Client: Which surface of beta-phosphoglucomutase from Pyramidobacter does this two-helix minibinder cover?

Target: MLQAVIFDLDGVLCSTDEYHFRAWSRLAYELHLPFDREKNRRLRGIGRMDALDILLEDSGVAYTAEQKSVLARRKNDYYVEQLHRLTPDDVFPGVTETLQALREQSVKIAVGSSSKNAKIVLDRLQLTPFFDAVADGADNVRSKPMPDVFLCAARKLGVTPALCAVLEDAAAGIEAANRAGMFAVAYGPDAAAHPMANAAVTEHRQIVDLIETWGELPEGKKSQRDEATARAVRRL

Starting binder: MSLEEEFREFKAEYKKFYRLFIESNAIVVAEVDRLAEEGNYEAAERLRTEFNMIAGGFMKALTAIYLEFKREAEEERRRRQ

Consultant: It covers the target's N-terminus, the stretch from Glu175 to Ala200, and the helix from Gln206 to Trp214. Every structure and binding verdict here is computed, not measured.

Client: The binder's Met53, in helix 2, rests on the target's Met196. How does binding shift, if at all, with M53V?

Consultant: Predicted binding hardly shifts, so the parent sequence stays. Valine still reaches Met196, suggesting a shorter hydrophobic group suffices.

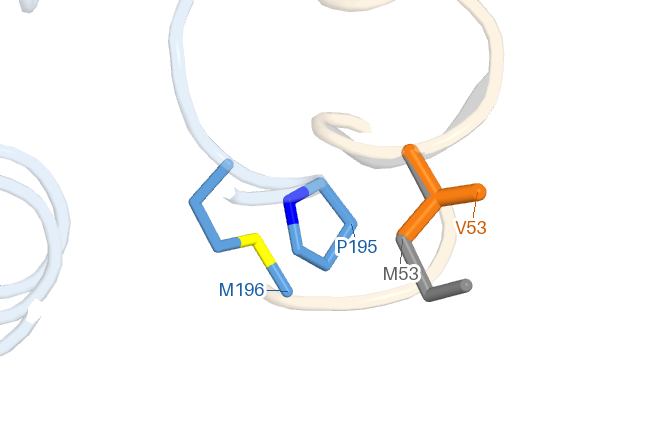
M53V beside the target's Pro195 and Met196, with the old side chain gray, the new one orange and target residues blue. The close-ups each come from a single predicted structure, whose polar contacts are dashed; the text counts only contacts that most of the models share.

Client: The binder's Gly56, in helix 2, grazes the target's Ala197 and Asn198. Does G56E make a better or worse binder?

Consultant: A far worse one, by prediction, with no reliable docking. Glycine probably lets the helix approach this loop too closely for glutamate to fit.

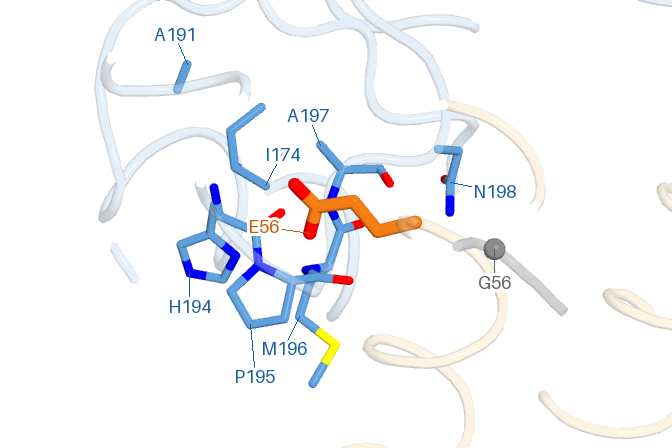
G56E overlaid on the parent's pose, near target residues His194 to Asn198.

Client: The binder's Asn25, in helix 1, hydrogen-bonds to the target's Gly181 backbone. Its Lys60, in helix 2, bonds to the backbone of Ala192, His194 and Asn198 and lies along Ala197 to Ala200. Does N25Y+G56T+K60Q raise, lower or preserve binding?

Consultant: It lowers predicted binding sharply, leaving no trustworthy pose. Crowding or lost hydrogen bonds could be responsible, but no single change can be blamed.

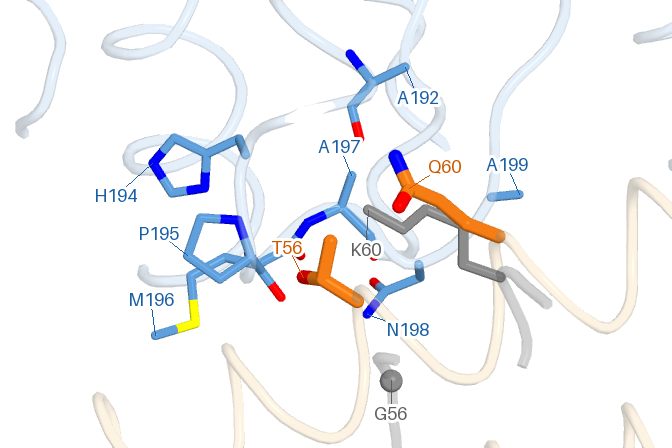
K60Q and G56T overlaid on the parent's pose, near the target's Ala192 and His194 to Ala199.

Client: The binder's Glu31, in helix 1, makes no lasting target contact. Does E31A hurt binding?

Consultant: No, it is predicted to help, and joins the parent sequence. Ala31 also stays clear of the target. The binder's Lys70 gains a salt bridge to Glu212, while its Asn52 loses a hydrogen bond to Asn198 and its Lys60 leaves Ala200. Alanine may favor the helix, but the contacts offer no clear explanation.

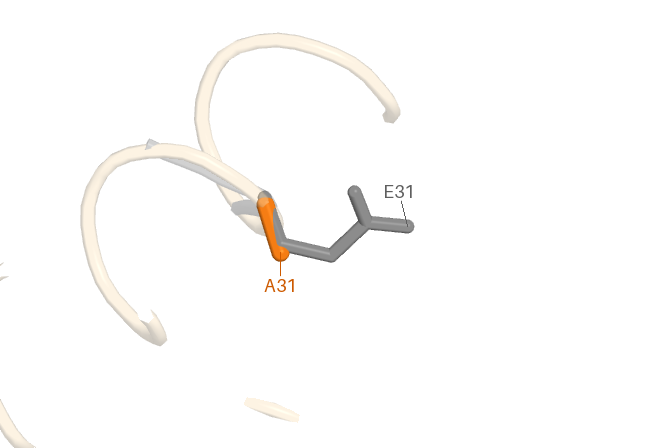
E31A, with no target residue near enough to draw.

Client: The binder's Glu45, in helix 2, pairs with the target's Arg179 but sits near the like-charged Glu175. True or false: with E45K, it binds less well than the parent sequence.

Consultant: True, according to the prediction. The pose changes, with lysine touching the target's Met196 and hydrogen-bonding to the Pro195 and Ala197 backbone. Reversing the charge beside Arg179 may unsettle the original arrangement.

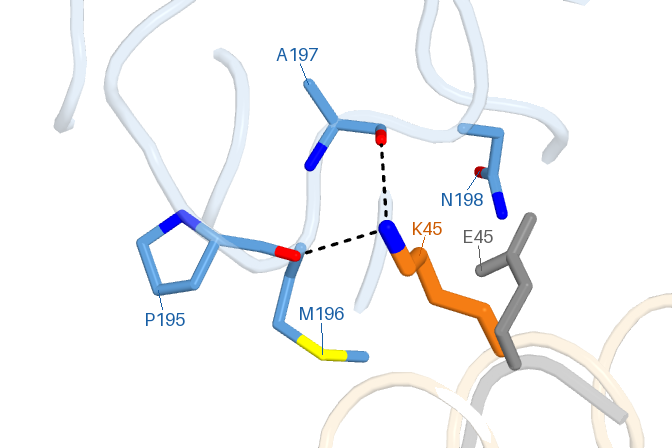
E45K near target residues Pro195 to Asn198.

Client: In helix 1, the binder's Phe21 lies against the target's Phe183 and Asn198, while its Glu23 has no steady partner. Its Arg48, in helix 2, salt-bridges Glu175, hydrogen-bonds to Asn178 and touches the like-charged Arg179. How does F21L+E23F+R48I affect the bound state?

Consultant: The modelled bound state is severely destabilised, with no credible placement. Losing the aromatic ring or arginine's polar bonds could matter, though the effects cannot be separated.

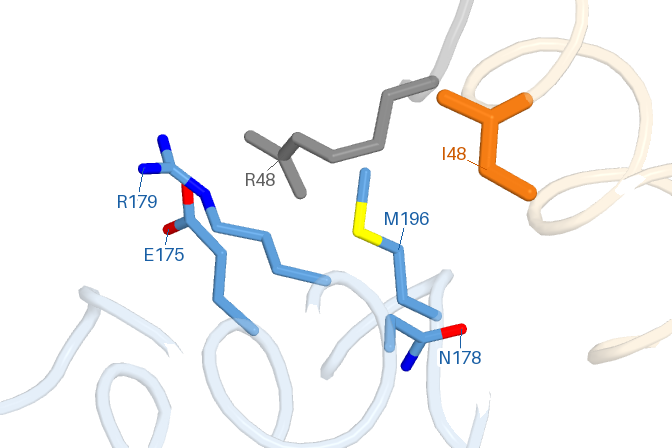
R48I among the target's Glu175, Asn178, Arg179 and Met196.

Client: Back to the binder's Lys60, which grips the target's backbone at Ala192 and His194. How does binding shift with K60T alone?

Consultant: Steeply downward in the prediction, and no dependable pose emerges. Threonine presumably lacks the reach and positive tip that suit those backbone carbonyls.

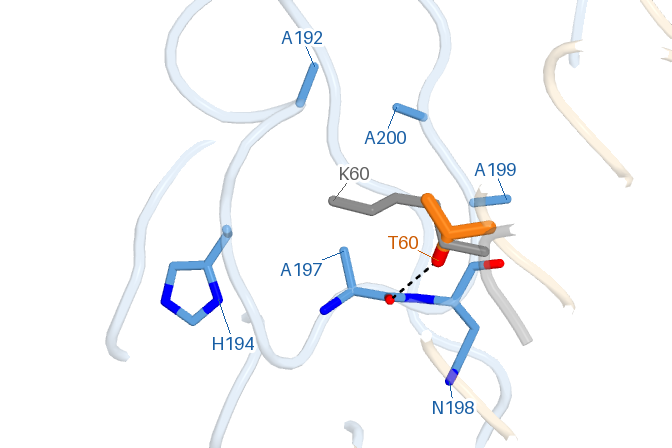
K60T near the target's Ala192, His194 and Ala197 to Ala200.

Client: The binder's Tyr18, in helix 1, touches the target's Phe183 and Trp214, hydrogen-bonding to the latter. Is the Y18F candidate better or worse?

Consultant: A better predicted binder, so Y18F is carried forward. Phenylalanine nestles among the target's Leu2, Phe183 and Trp214, and the binder's Lys11 now meets Thr213. This greasy pocket seems to prefer a ring without a hydroxyl.

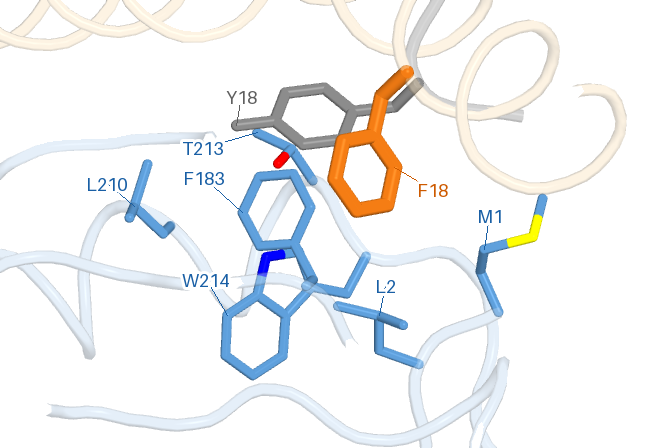
Y18F amid the target's Leu2, Phe183 and Trp214.

Client: The binder's Met59, in helix 2, only brushes the target's Asn198. Does M59Y raise, lower or preserve binding?

Consultant: It preserves predicted binding and is not kept. Tyrosine leans on Asn198 and the binder's Lys15 pairs with Glu216, but its Arg48 and Asn52 lose hydrogen bonds to Asn178. These may cancel out.

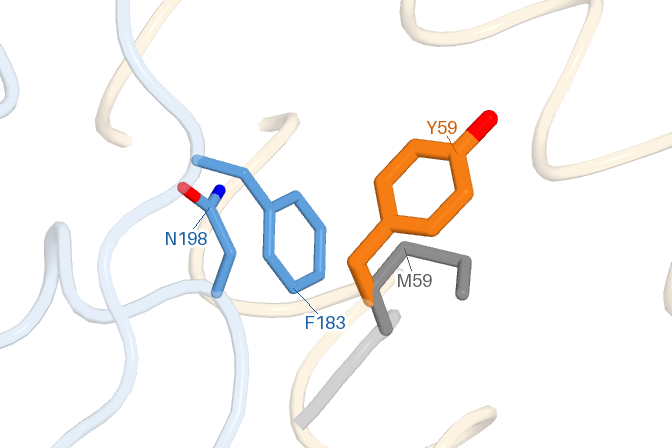
M59Y beside the target's Phe183 and Asn198.

Client: The binder's Glu68, in helix 2, has no regular target partner. Does E68L hurt?

Consultant: No, computed binding is essentially unchanged, and the parent sequence stands. Leucine finds no partner either, which probably explains the indifference despite small rearrangements elsewhere.

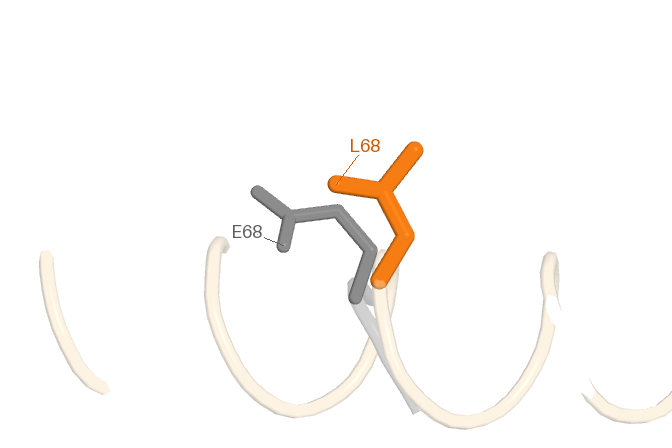
E68L, with no target residue close enough to show.

Client: True or false: with G56H, replacing the binder glycine that skims the target's Ala197 and Asn198, binding falls below that of the parent sequence.

Consultant: True, it is expected to bind far less well. Histidine touches and hydrogen-bonds to the target's Met196 and Asn198, yet the binder's Thr49 loses Met196 and its Lys11 loses Thr213. As with glutamate, bulk probably disturbs the close fit.

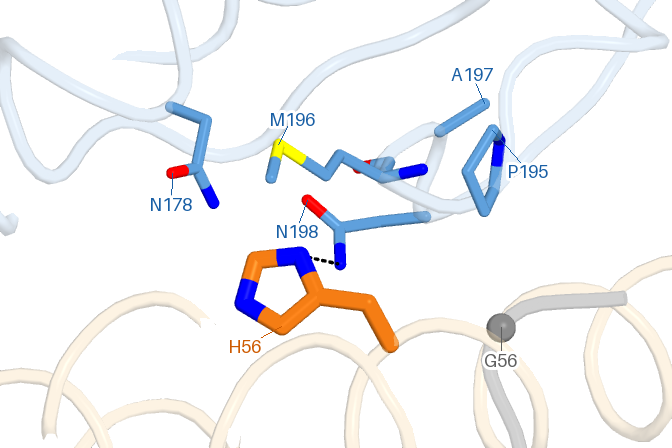
G56H near the target's Asn178 and Pro195 to Asn198.

Client: The binder's Leu67, in helix 2, sits against the target's Gln206 and Leu210. What does L67K do to the bound state?

Consultant: It greatly destabilises the predicted complex, which has no convincing pose. A charge is probably unwelcome against Leu210.

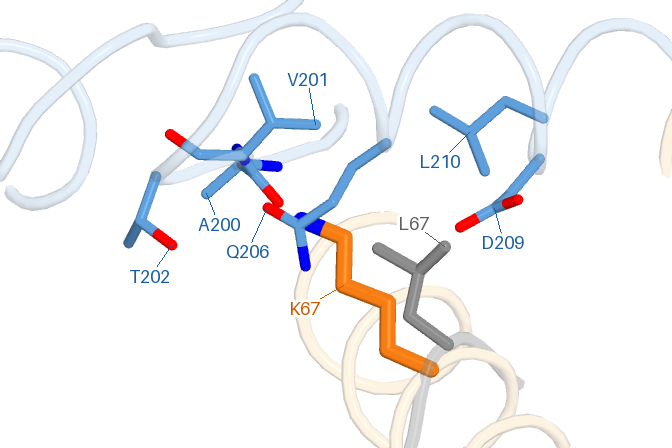
L67K overlaid on the parent's pose, near the target's Gln206, Asp209 and Leu210.

Client: How does binding shift with F21Y, at the binder ring touching the target's Phe183 and Asn198?

Consultant: It barely moves in the prediction, so phenylalanine stays. Tyrosine keeps Phe183 and hydrogen-bonds to Asn198. The binder's Tyr14 gains Trp214, while its Lys11 and Lys70 lose salt bridges to Glu212. Either ring apparently fits.

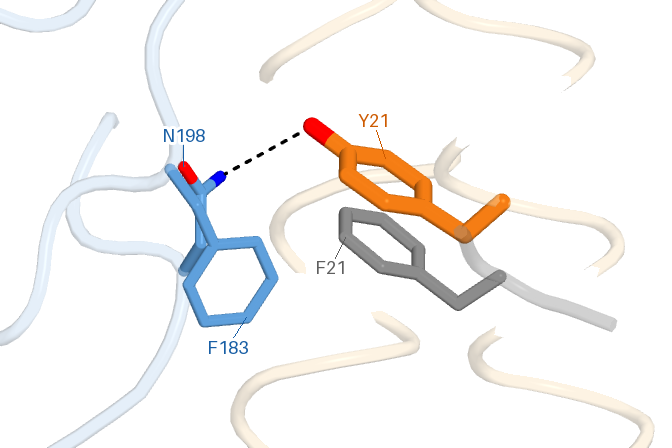
F21Y beside the target's Phe183 and Asn198.

Client: Does L67D, at the binder leucine contacting the target's Gln206 and Leu210, give a better or worse binder?

Consultant: A much worse one, as modelled, without a reliable pose. Both charges fare badly, pointing to a need for hydrophobic contact.

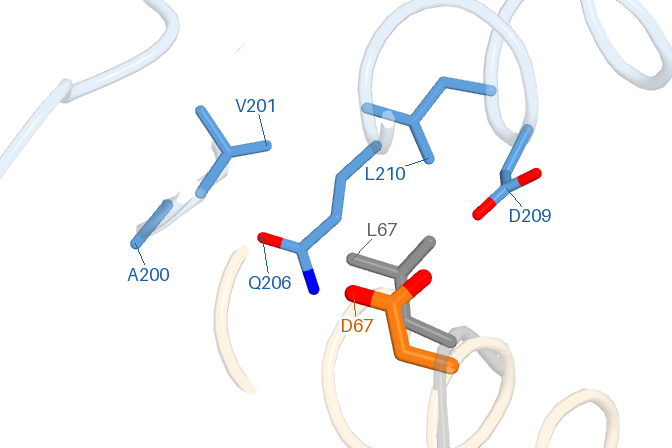
L67D overlaid on the parent's pose, near the target's Gln206, Asp209 and Leu210.

Client: The binder's Ala30, in helix 1, lacks steady contact, while its Thr49 and Met53, in helix 2, touch the target's Met196. Does A30G+T49V+M53L raise, lower or preserve binding?

Consultant: It raises predicted binding, and all three enter the parent sequence. Gly30 stays out of contact, Val49 just grazes Met196, and Leu53 covers both Pro195 and Met196. That broader hydrophobic contact may help, but no change earns the credit alone.

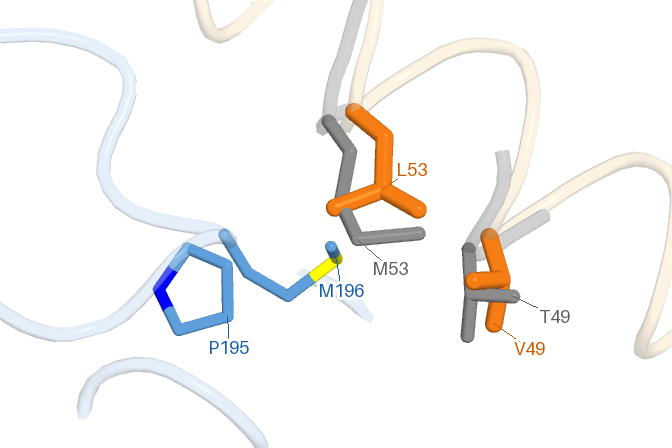
M53L and T49V beside the target's Pro195 and Met196.

Client: The binder's Asn25 bonds to the target's Gly181 backbone. In helix 2, its Asn52 hydrogen-bonds to Asn178 and Asn198, and its Thr63 touches Ala199 and Leu210. Does N25L+N52H+T63F hurt?

Consultant: Yes, predicted binding suffers, so the candidate is dropped. Leu25 trades its hydrogen bond for contact with Gly181 and Met182, His52 keeps both bonds, and Phe63 adds Asp209. Meanwhile the binder's Arg48 loses its bond to Asn178, and its Tyr66 loses Leu210 and the Asp209 backbone. Extra bulk may displace useful neighbours, though the culprit is unclear.

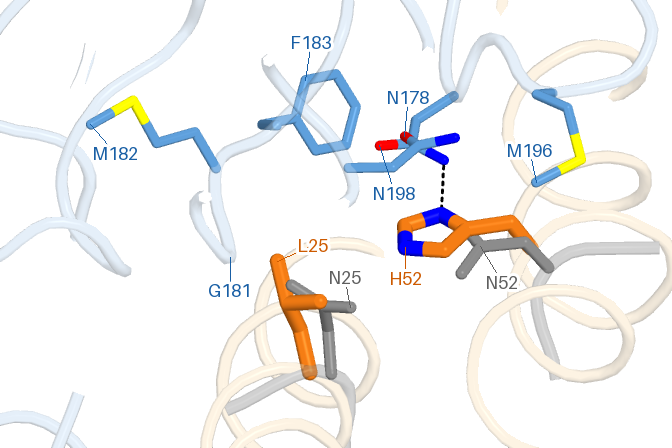
N52H and N25L near the target's Asn178, Gly181, Met182 and Asn198.

Client: Which design comes out best overall?

Consultant: The one carrying Y18F+A30G+E31A+T49V+M53L, predicted to bind far better than the start, with a confidently modelled interface.

Best design: MSLEEEFREFKAEYKKFFRLFIESNAIVVGAVDRLAEEGNYEAAERLRVEFNLIAGGFMKALTAIYLEFKREAEEERRRRQ

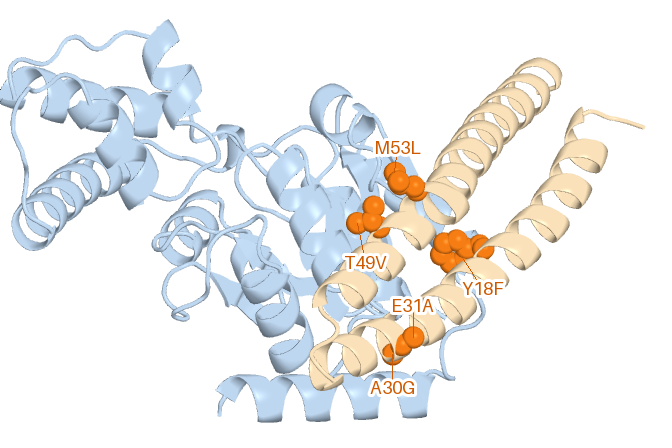
The final complex, with the target pale blue, the binder pale orange and changed side chains as orange spheres.

Client: What does this target want from a binder?

Consultant: The predictions favor phenylalanine at binder position 18, against the target's Leu2, Phe183 and Trp214, and an aromatic ring at 21. They favor hydrophobic side chains at 53, by Pro195 and Met196, and at 67, by Leu210. The target's Ala192 to Asn198 loop appears to need glycine at binder position 56 and lysine's reach at 60. The binder's Asn25, Arg48 and Asn52 supply polar contacts worth keeping, though none is tested alone. The predictions argue against bulk at 56, a short residue at 60, charge at 67 and lysine at 45.